Designing a nanobody against UPF0250 protein AMJ58_02220

A phenylalanine sits on a strand just past a loop of serines, arginines and glycine, setting a hydrophobic ring beside a very polar patch. It marks the site studied here on UPF0250 protein AMJ58_02220, from unclassified Gammaproteobacteria. All structures and binding outcomes below are computed predictions, not measurements.

Target sequence: MSGHDDLFEFPCEFPIKVMGHDTEAFRSLTLAIVERHAGPLPATRISQRSSSRGRFLSMTYTITAQSRDQLDDIYRELSASGVVLVAL

Starting nanobody: EVQLVESGGGLVQAGGSLRLSCAASGSITGFDTMRWYRQAPGKQRELVASIFPGGLITYVDSVKGRFTISRDNAENTLYLQMNSLKPEDTAVYYCWDLRDFENDLDYWGQGTQVTVSS

Structure prediction before any mutation:
């Protein structure tokens, strides 16, 4: 994920959006990955939305990002997890 | 409607190479995500490689450095270059196309057999 560089001043609020099948594995693994890098997230920083017929789920995790390296590591691990179909 | 047709499978000796193709019909729009999966006899289907909308590519550890996924957008064709093949790569290989996440549109190919002999 290469679109995060020049315009960010850290720390900043960053909404990490991932999409996958609507499964417990997708929800729990993506949350675990984000929290491993960014610390525990309160429910107010987590939102979800289903696709039109409910086969897919979008999760948004809003973190206080500390650096570009942190974001890059999160996106790399999310994309490599196997449960993430789209990462934005 | 999208139809996916895999080709390029076959019998190959260990250490050899094959190139799989997955031609998508009817597509005039971009893809959200495309993947290769494989299923060996008596085993569950497993992810092999992914290519994401922005061009990011990921592989499972067992194929890293040996397999290369790529896409030709002009021909709507997904490829899997498989080098240094091992008997444990023997499986039916399937392509999968997530055409439109928002509208629940995804498609599977019929699969192509890859057999790697020692």
């Amino acid at each position: 994920m290469s679109g995060h560089d020049d315009l960010f001043e850290f720390p900043c609020e960053f909404p990490i959006k991932v999409m996958g099948h609507d499964t417990e594995a997708f929800r729990s693994l993506t949350l675990a990955i984000v929290e491993r890098h960014a610390g525990p997230l309160p429910a107010t920083r987590i939102s979800q939305r289903s696709s039109s017929r409910g086969r897919f789920l979008s999760m948004t995790y809003t973190i206080t990002a500390q650096s570009r390296d942190q974001l890059d590591d999160i996106y790399r691990e999310l994309s490599a997890s196997g449960v993430v179909l789209v990462a934005l | 409607e999208v139809q996916l047709v895999e080709s390029g499978g076959g019998l190959v000796q260990a250490g050899g190479s094959l190139r799989l193709s997955c031609a998508a019909s009817g597509s005039i729009t971009g893809f959200d995500t495309m993947r290769w999966y494989r299923q060996a006899p008596g085993k569950q289907r497993e992810l092999v490689a992914s290519i994401f909308p922005g061009g990011l590519i990921t592989y499972v550890d067992s194929v890293k450095g040996r397999f290369t996924i790529s896409r030709d957008n002009a021909e709507n064709t997904l490829y899997l270059q498989m080098n240094s093949l091992k008997p444990e790569d023997t499986a039916v290989y399937y392509c999968w196309d997530l055409r439109d996440f928002e509208n629940d549109l995804d498609y599977w190919g019929q699969g192509t057999q890859v057999t790697v002999s020692s």

Numbering is sequential along each chain, not by an antibody scheme. The phenylalanine is target F56, and the loop spans S51 to R55. The binder's CDR3 meets both, while CDR1 and CDR2 lie near the target's S79 helix and L85 strand. Replacements are always in the binder, and each mutant is compared with the baseline, the best design so far.

1. Problem: Binder L56 in CDR2 grazes target S79. E102 in CDR3 forms a salt bridge with target R49 and hydrogen-bonds to S52. Do L56F and E102F weaken or strengthen the predicted grip? Solution: They weaken it, and no reliable pose emerges. Phenylalanine cannot pair with arginine's charge, a plausible cost, though L56F may contribute.

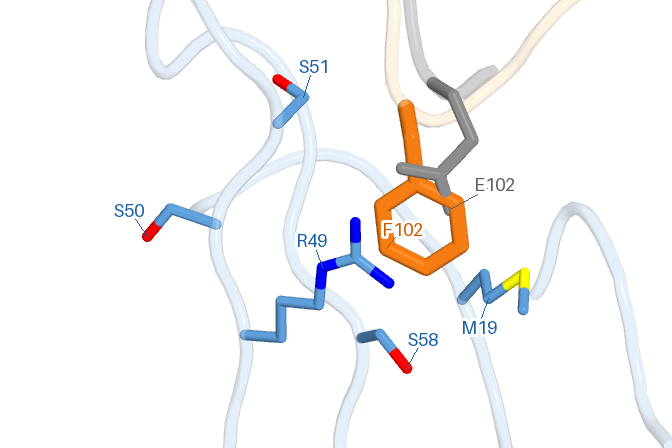
E102F near target R49, S50 and S51, with the old side chain gray, the new one orange and target residues blue. Only one of the repeated predictions is pictured each time, with dashes for its possible hydrogen bonds; the text counts only contacts that most of the models share.

2. Problem: Binder R35 in CDR1 hydrogen-bonds to the backbone of target G82 and V84. F52 in CDR2 rests against target S79 and L85. Are R35Q and F52Y likely to strengthen predicted binding? Solution: No, they probably weaken it greatly, leaving the placement uncertain. Glutamine may fall short of the backbone, or tyrosine's hydroxyl may crowd the contact.

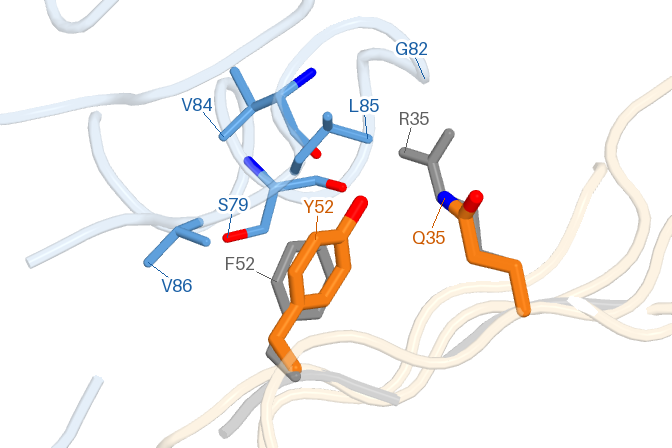
F52Y and R35Q on the baseline pose, near target S79, G82, V84 and L85.

3. Problem: Binder F52 covers target S79 and L85, while D106 in CDR3 pairs with target R55 and touches F56. Do F52R and D106S make a better or worse binder? Solution: A much worse one is predicted, without a dependable pose. Placing a charge against leucine and removing a salt bridge could each be costly.

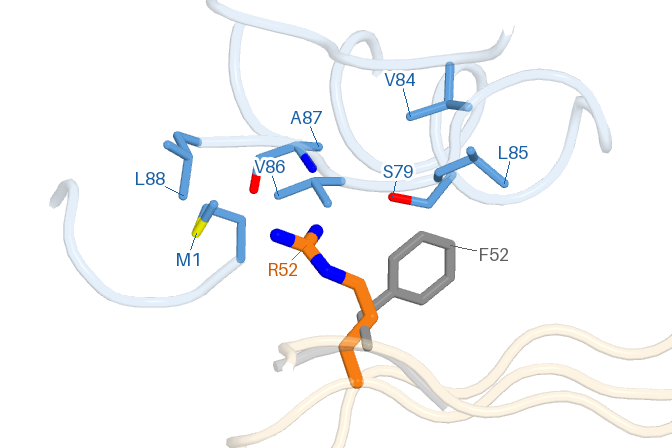
F52R on the baseline pose, near target S79, V84 and L85.

4. Problem: Binder D104 in CDR3 hydrogen-bonds to target S51, S52 and the backbone of R53 and R55, and lies against F56. D106 pairs with target R55. Do D104L and D106E loosen or tighten the modelled grip? Solution: They loosen it sharply, and the pose is unresolved. D106E keeps its charge, so suspicion falls on leucine, whose side chain cannot hydrogen-bond.

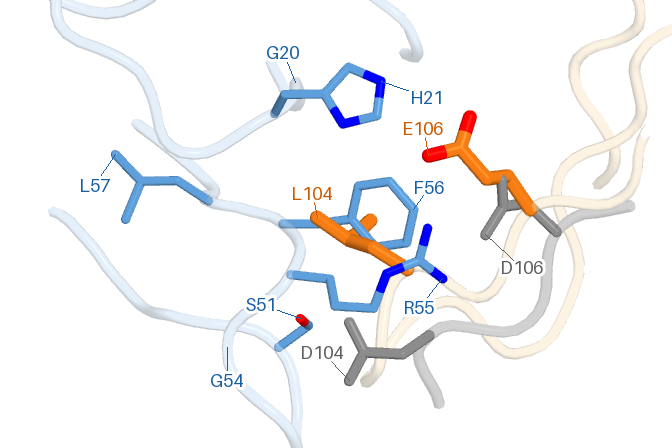
D104L and D106E on the baseline pose, near target S51, R55 and F56.

5. Problem: Binder F101 in CDR3 lies across target M19, F56, L57 and S58, and D104 holds the target's polar loop. Are F101W and D104W likely to improve modelled binding? Solution: No, a large loss is predicted, with no settled placement. The loop may not accept a bulky ring instead of an acid, but this pair cannot apportion the loss.

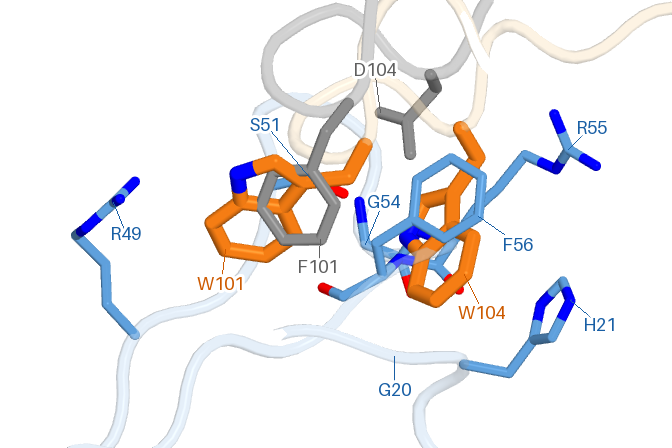
D104W and F101W on the baseline pose, near target R49, S51, R55 and F56.

6. Problem: Binder F101 contacts target M19 and the F56 strand, and D106 pairs with target R55. Is the binder better or worse with F101H and D106W? Solution: Far worse in the prediction, which finds no trustworthy pose. Histidine offers less hydrophobic surface and tryptophan no negative charge, so both contacts may suffer.

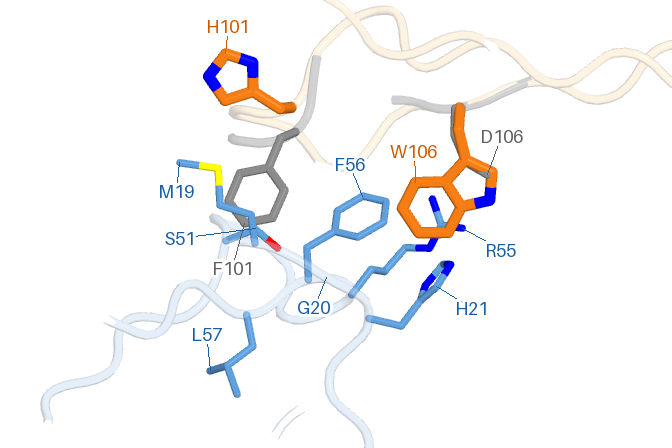
F101H and D106W on the baseline pose, near target M19, R55 and F56.

7. Problem: Binder F101 again starts against target M19 and F56, and D106 against R55. Do F101L and D106P strengthen or weaken the computed grip? Solution: They weaken it greatly, and the arrangement is uncertain. Leucine lacks a broad, flat face, while proline removes the acid and may distort CDR3.

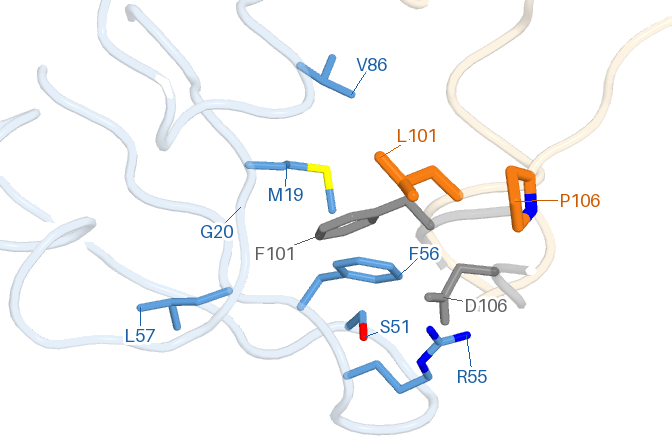
F101L and D106P near target M19, R55 and F56.

8. Problem: Binder L56 only brushes target S79, and D104 hydrogen-bonds within the target's S51 to R55 loop. Are L56R and D104E likely to strengthen predicted binding? Solution: Yes, likely, and this mutant becomes the baseline. Binder R56 leans on target S79, though near the like charge of R76. E104 gives up the hydrogen bond to target S52 but adds one to the G54 backbone and a salt bridge with R53. Binder D106 loses touch with target F56. Glutamate's extra reach may suit the loop, although neither replacement is tested alone.

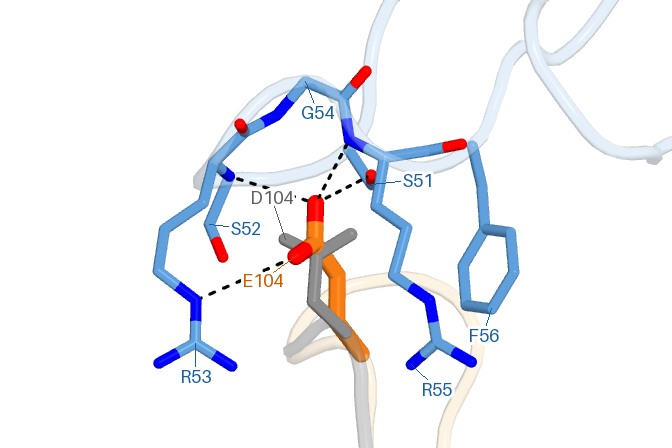
D104E near target S51, R53, G54 and R55.

9. Problem: Binder F52 now touches target S79, V84 and L85, and E104 bonds to the target loop, including R53. Do F52L and E104H give a better or worse binder? Solution: A far worse one is expected, with no credible pose. Leucine may cover the hydrophobic patch less fully, and histidine cannot reproduce the acid's pairing with arginine.

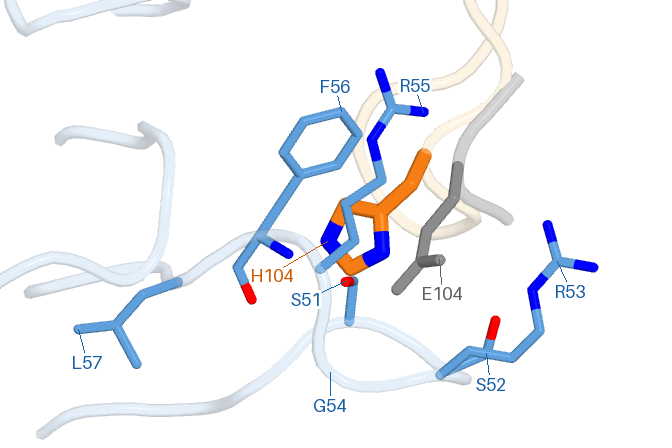
E104H on the baseline pose, near target S51, R53 and R55.

10. Problem: Binder F101 rests on target M19 and F56 through S58, and E104 sits between target R53 and R55. Do F101W and E104R weaken or strengthen the predicted grip? Solution: They weaken it severely, and the binder shifts. W101 meets target M19, R49, S50, S51 and S58, but R104 finds no stable partner. Binder T33 and F52 both lose their contacts with target L85. Repulsion between R104 and the loop's arginines is a likely cause.

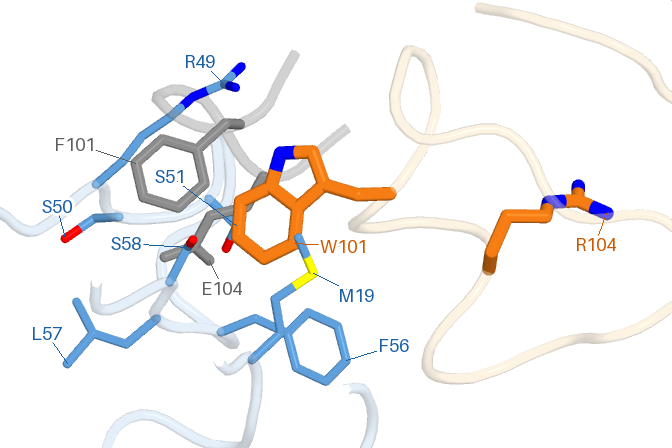
E104R and F101W near target M19, R49, S51 and F56, with the old binder laid onto the new pose.

11. Problem: Binder R35 hydrogen-bonds to the backbone of target V84, and N103 in CDR3 skims target S52 and R53. Are R35G and N103T likely to help computed binding? Solution: No, they probably harm it greatly, and the pose is indeterminate. Glycine has no side chain to reach the target backbone, which seems more serious than altering a marginal contact.

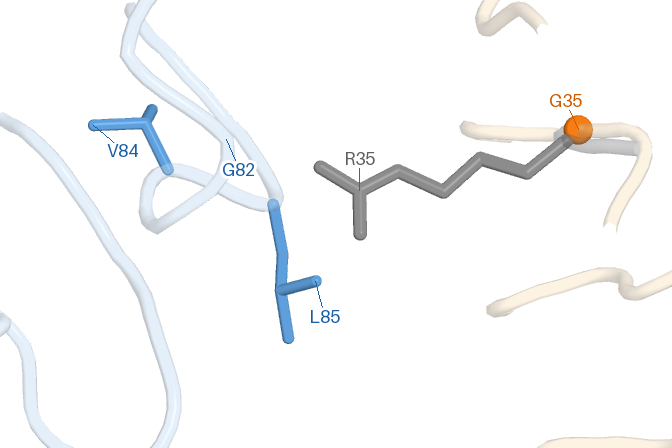
R35G on the baseline pose, near target G82, V84 and L85.

12. Problem: Binder T58 in CDR2 touches target S79 and A80, while F101 lies on target M19, F56, L57 and S58. Do T58A and F101W make the binder better or worse? Solution: Much better, by prediction, and this is the new baseline. A58 retains only the contact with target S79. W101 keeps target M19 and S58 and reaches R49 and S51 instead of F56 and L57. Its larger ring may span the strands better, though T58A could share the credit. The losses in mutants 5 and 10 now look more attributable to replacing the acid at binder position 104.

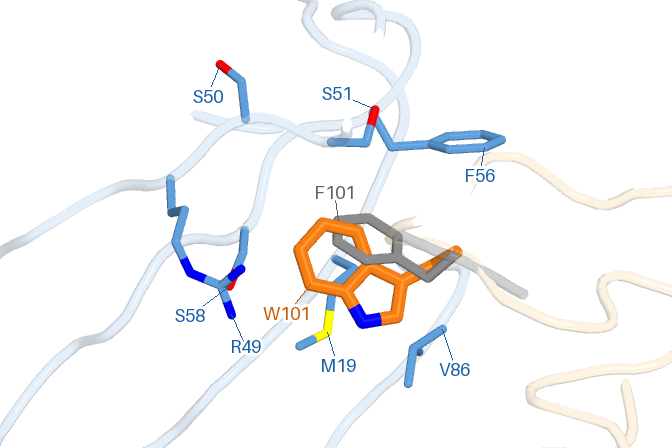
F101W near target M19, R49, S51 and S58.

13. Problem: Binder W101 spans target M19, R49, S51 and S58, and E104 bonds to target S51 and the loop backbone. Do W101F and E104D tighten or loosen the modelled grip? Solution: They loosen it greatly. Both restored residues resume their original contacts, binder R35 regains a bond to target G82, and D106 again touches target F56, while binder P53 leaves target V86. These contacts do not readily explain so large a loss. Still, binder R56 and A58 remain, suggesting that W101, E104 or both matter to the earlier gains.

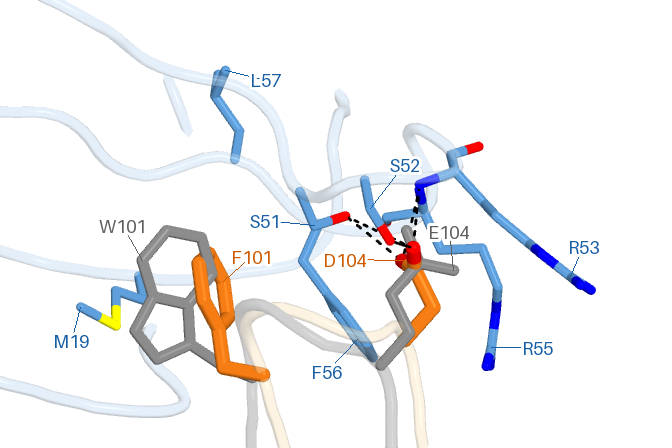
E104D and W101F near target M19, S51, R53 and F56.

14. Problem: Binder F52 covers target S79 and V84 through V86, and L98 in CDR3 nestles against target F56 and L85. Are F52R and L98H likely to strengthen modelled binding? Solution: No, they are predicted to weaken it greatly, with no convincing placement. Both put polar groups against hydrophobic side chains, where shedding water would probably bring little return.

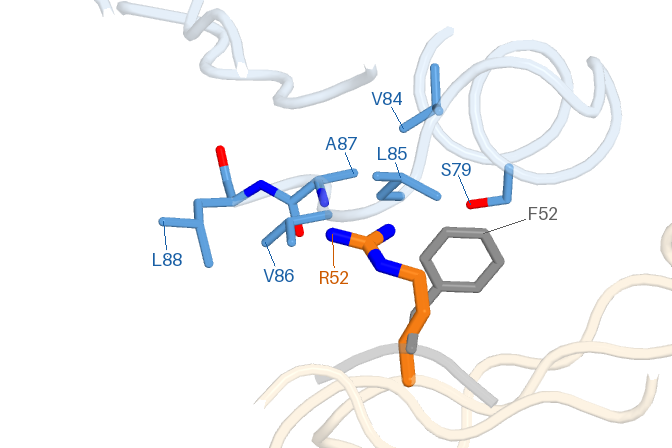
F52R on the baseline pose, near target V84, L85 and V86.

15. Problem: Binder F31 in CDR1 has no lasting target contact, and P53 in CDR2 rests on target V86 and L88. Do F31L and P53Q yield a better or worse binder? Solution: A better one is predicted, and it becomes the baseline. L31 also makes no lasting contact, Q53 just brushes target V86 and L88, and binder R35 recovers its bond to the target G82 backbone. The replaced residues' contacts do not explain the gain; the binder's loops may settle differently.

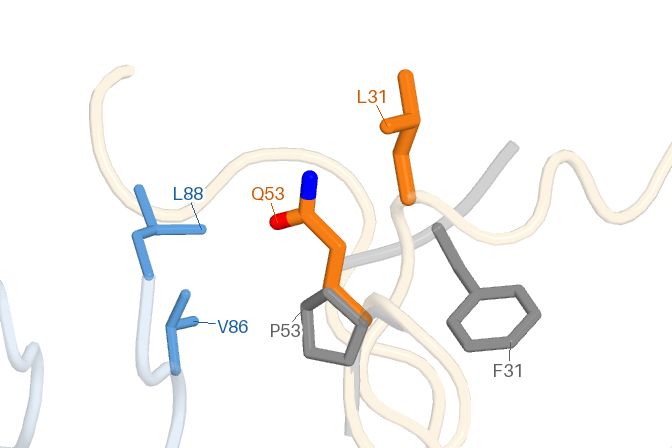
P53Q and F31L near target V86 and L88.

16. Problem: Binder R56 lies along target Y75 and S79, and E104 hydrogen-bonds to the target loop and pairs with R53. Do R56Y and E104T weaken or strengthen the computed grip? Solution: They weaken it drastically, and no pose can be trusted. Threonine probably lacks the reach and charge the loop favors; tyrosine's share is unknown.

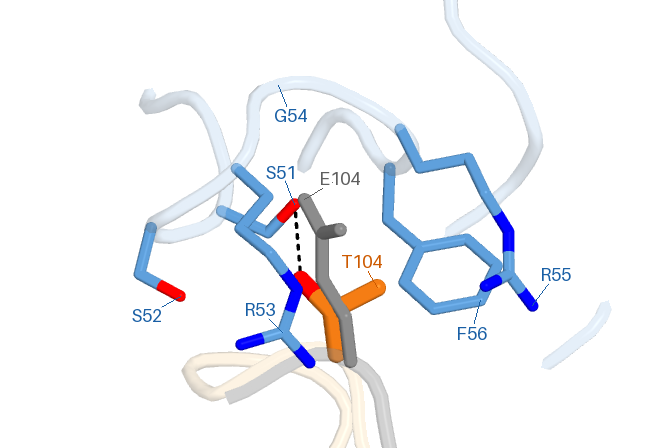
E104T near target S51, R53 and R55.

17. Problem: Binder F52 sits against target S79, V84 and L85, and E104 engages the target loop. Are F52P and E104Y likely to improve computed binding? Solution: No, a steep decline is predicted, and the placement is doubtful. Proline removes the aromatic face and may bend CDR2, while tyrosine brings bulk without charge.

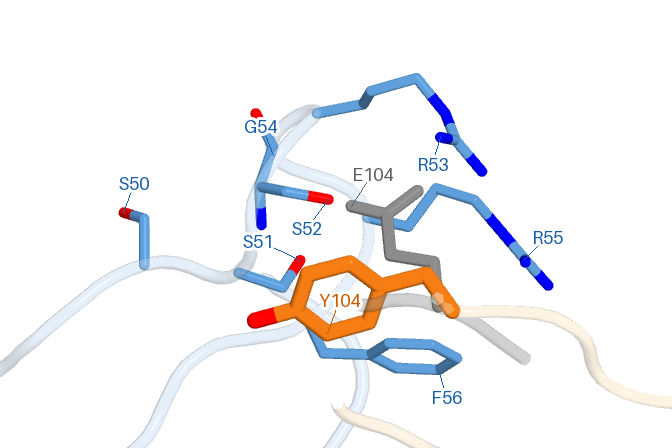
E104Y on the baseline pose, near target S51, R53 and R55.

18. Problem: Binder R56 touches target Y75 and S79, and W101 now contacts target M19, R49, S51, F56 and S58. Do R56N and W101Q leave a better or worse binder? Solution: A much worse one is expected, without a clear pose. Both side chains shrink, probably uncovering parts of the target's helix and strands.

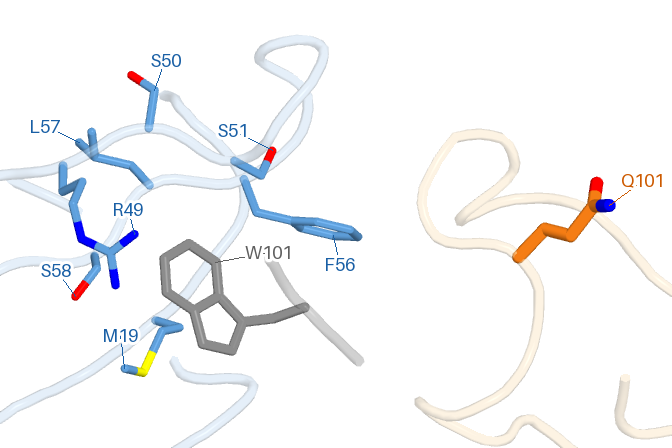
W101Q on the baseline pose, near target M19, R49, F56 and S58.

The best design overall is mutant 15, carrying F31L, P53Q, L56R, T58A, F101W and D104E. It is predicted to bind far better than the starting nanobody, with a confidently modelled interface.

Final sequence: EVQLVESGGGLVQAGGSLRLSCAASGSITGLDTMRWYRQAPGKQRELVASIFQGGRIAYVDSVKGRFTISRDNAENTLYLQMNSLKPEDTAVYYCWDLRDWENELDYWGQGTQVTVSS

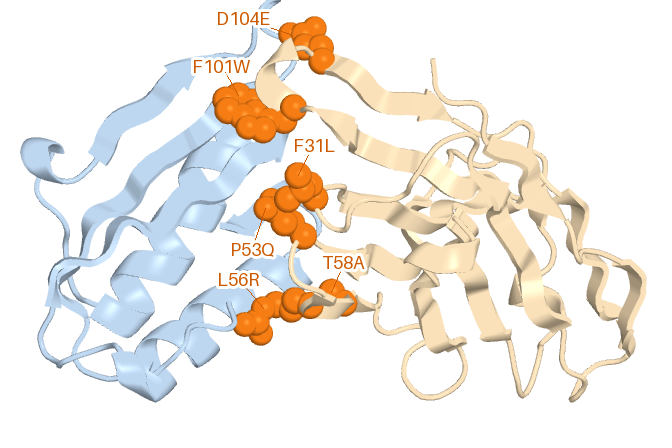
The final complex, with the target pale blue, the binder pale orange and side chains that differ from the start as orange spheres.

The predictions favor acids facing this target's arginines: binder E102 at R49, D106 at R55 and glutamate at position 104, where it also hydrogen-bonds to the loop backbone. They favor hydrophobic cover nearby, with binder W101 over target M19 and the neighboring strands, L98 against F56 and L85, and F52 and W96 against L85. Binder T33 and R35 supply hydrogen bonds to the target backbone at L85, V84 and G82, while R56 lies along the helix at Y75 and S79.

The predictions argue against neutral or positive side chains at binder position 104, smaller or more polar ones at 52 and 101, and losing R35 or the other CDR3 acids. Because replacements always come in pairs, each preference for a single position remains an inference.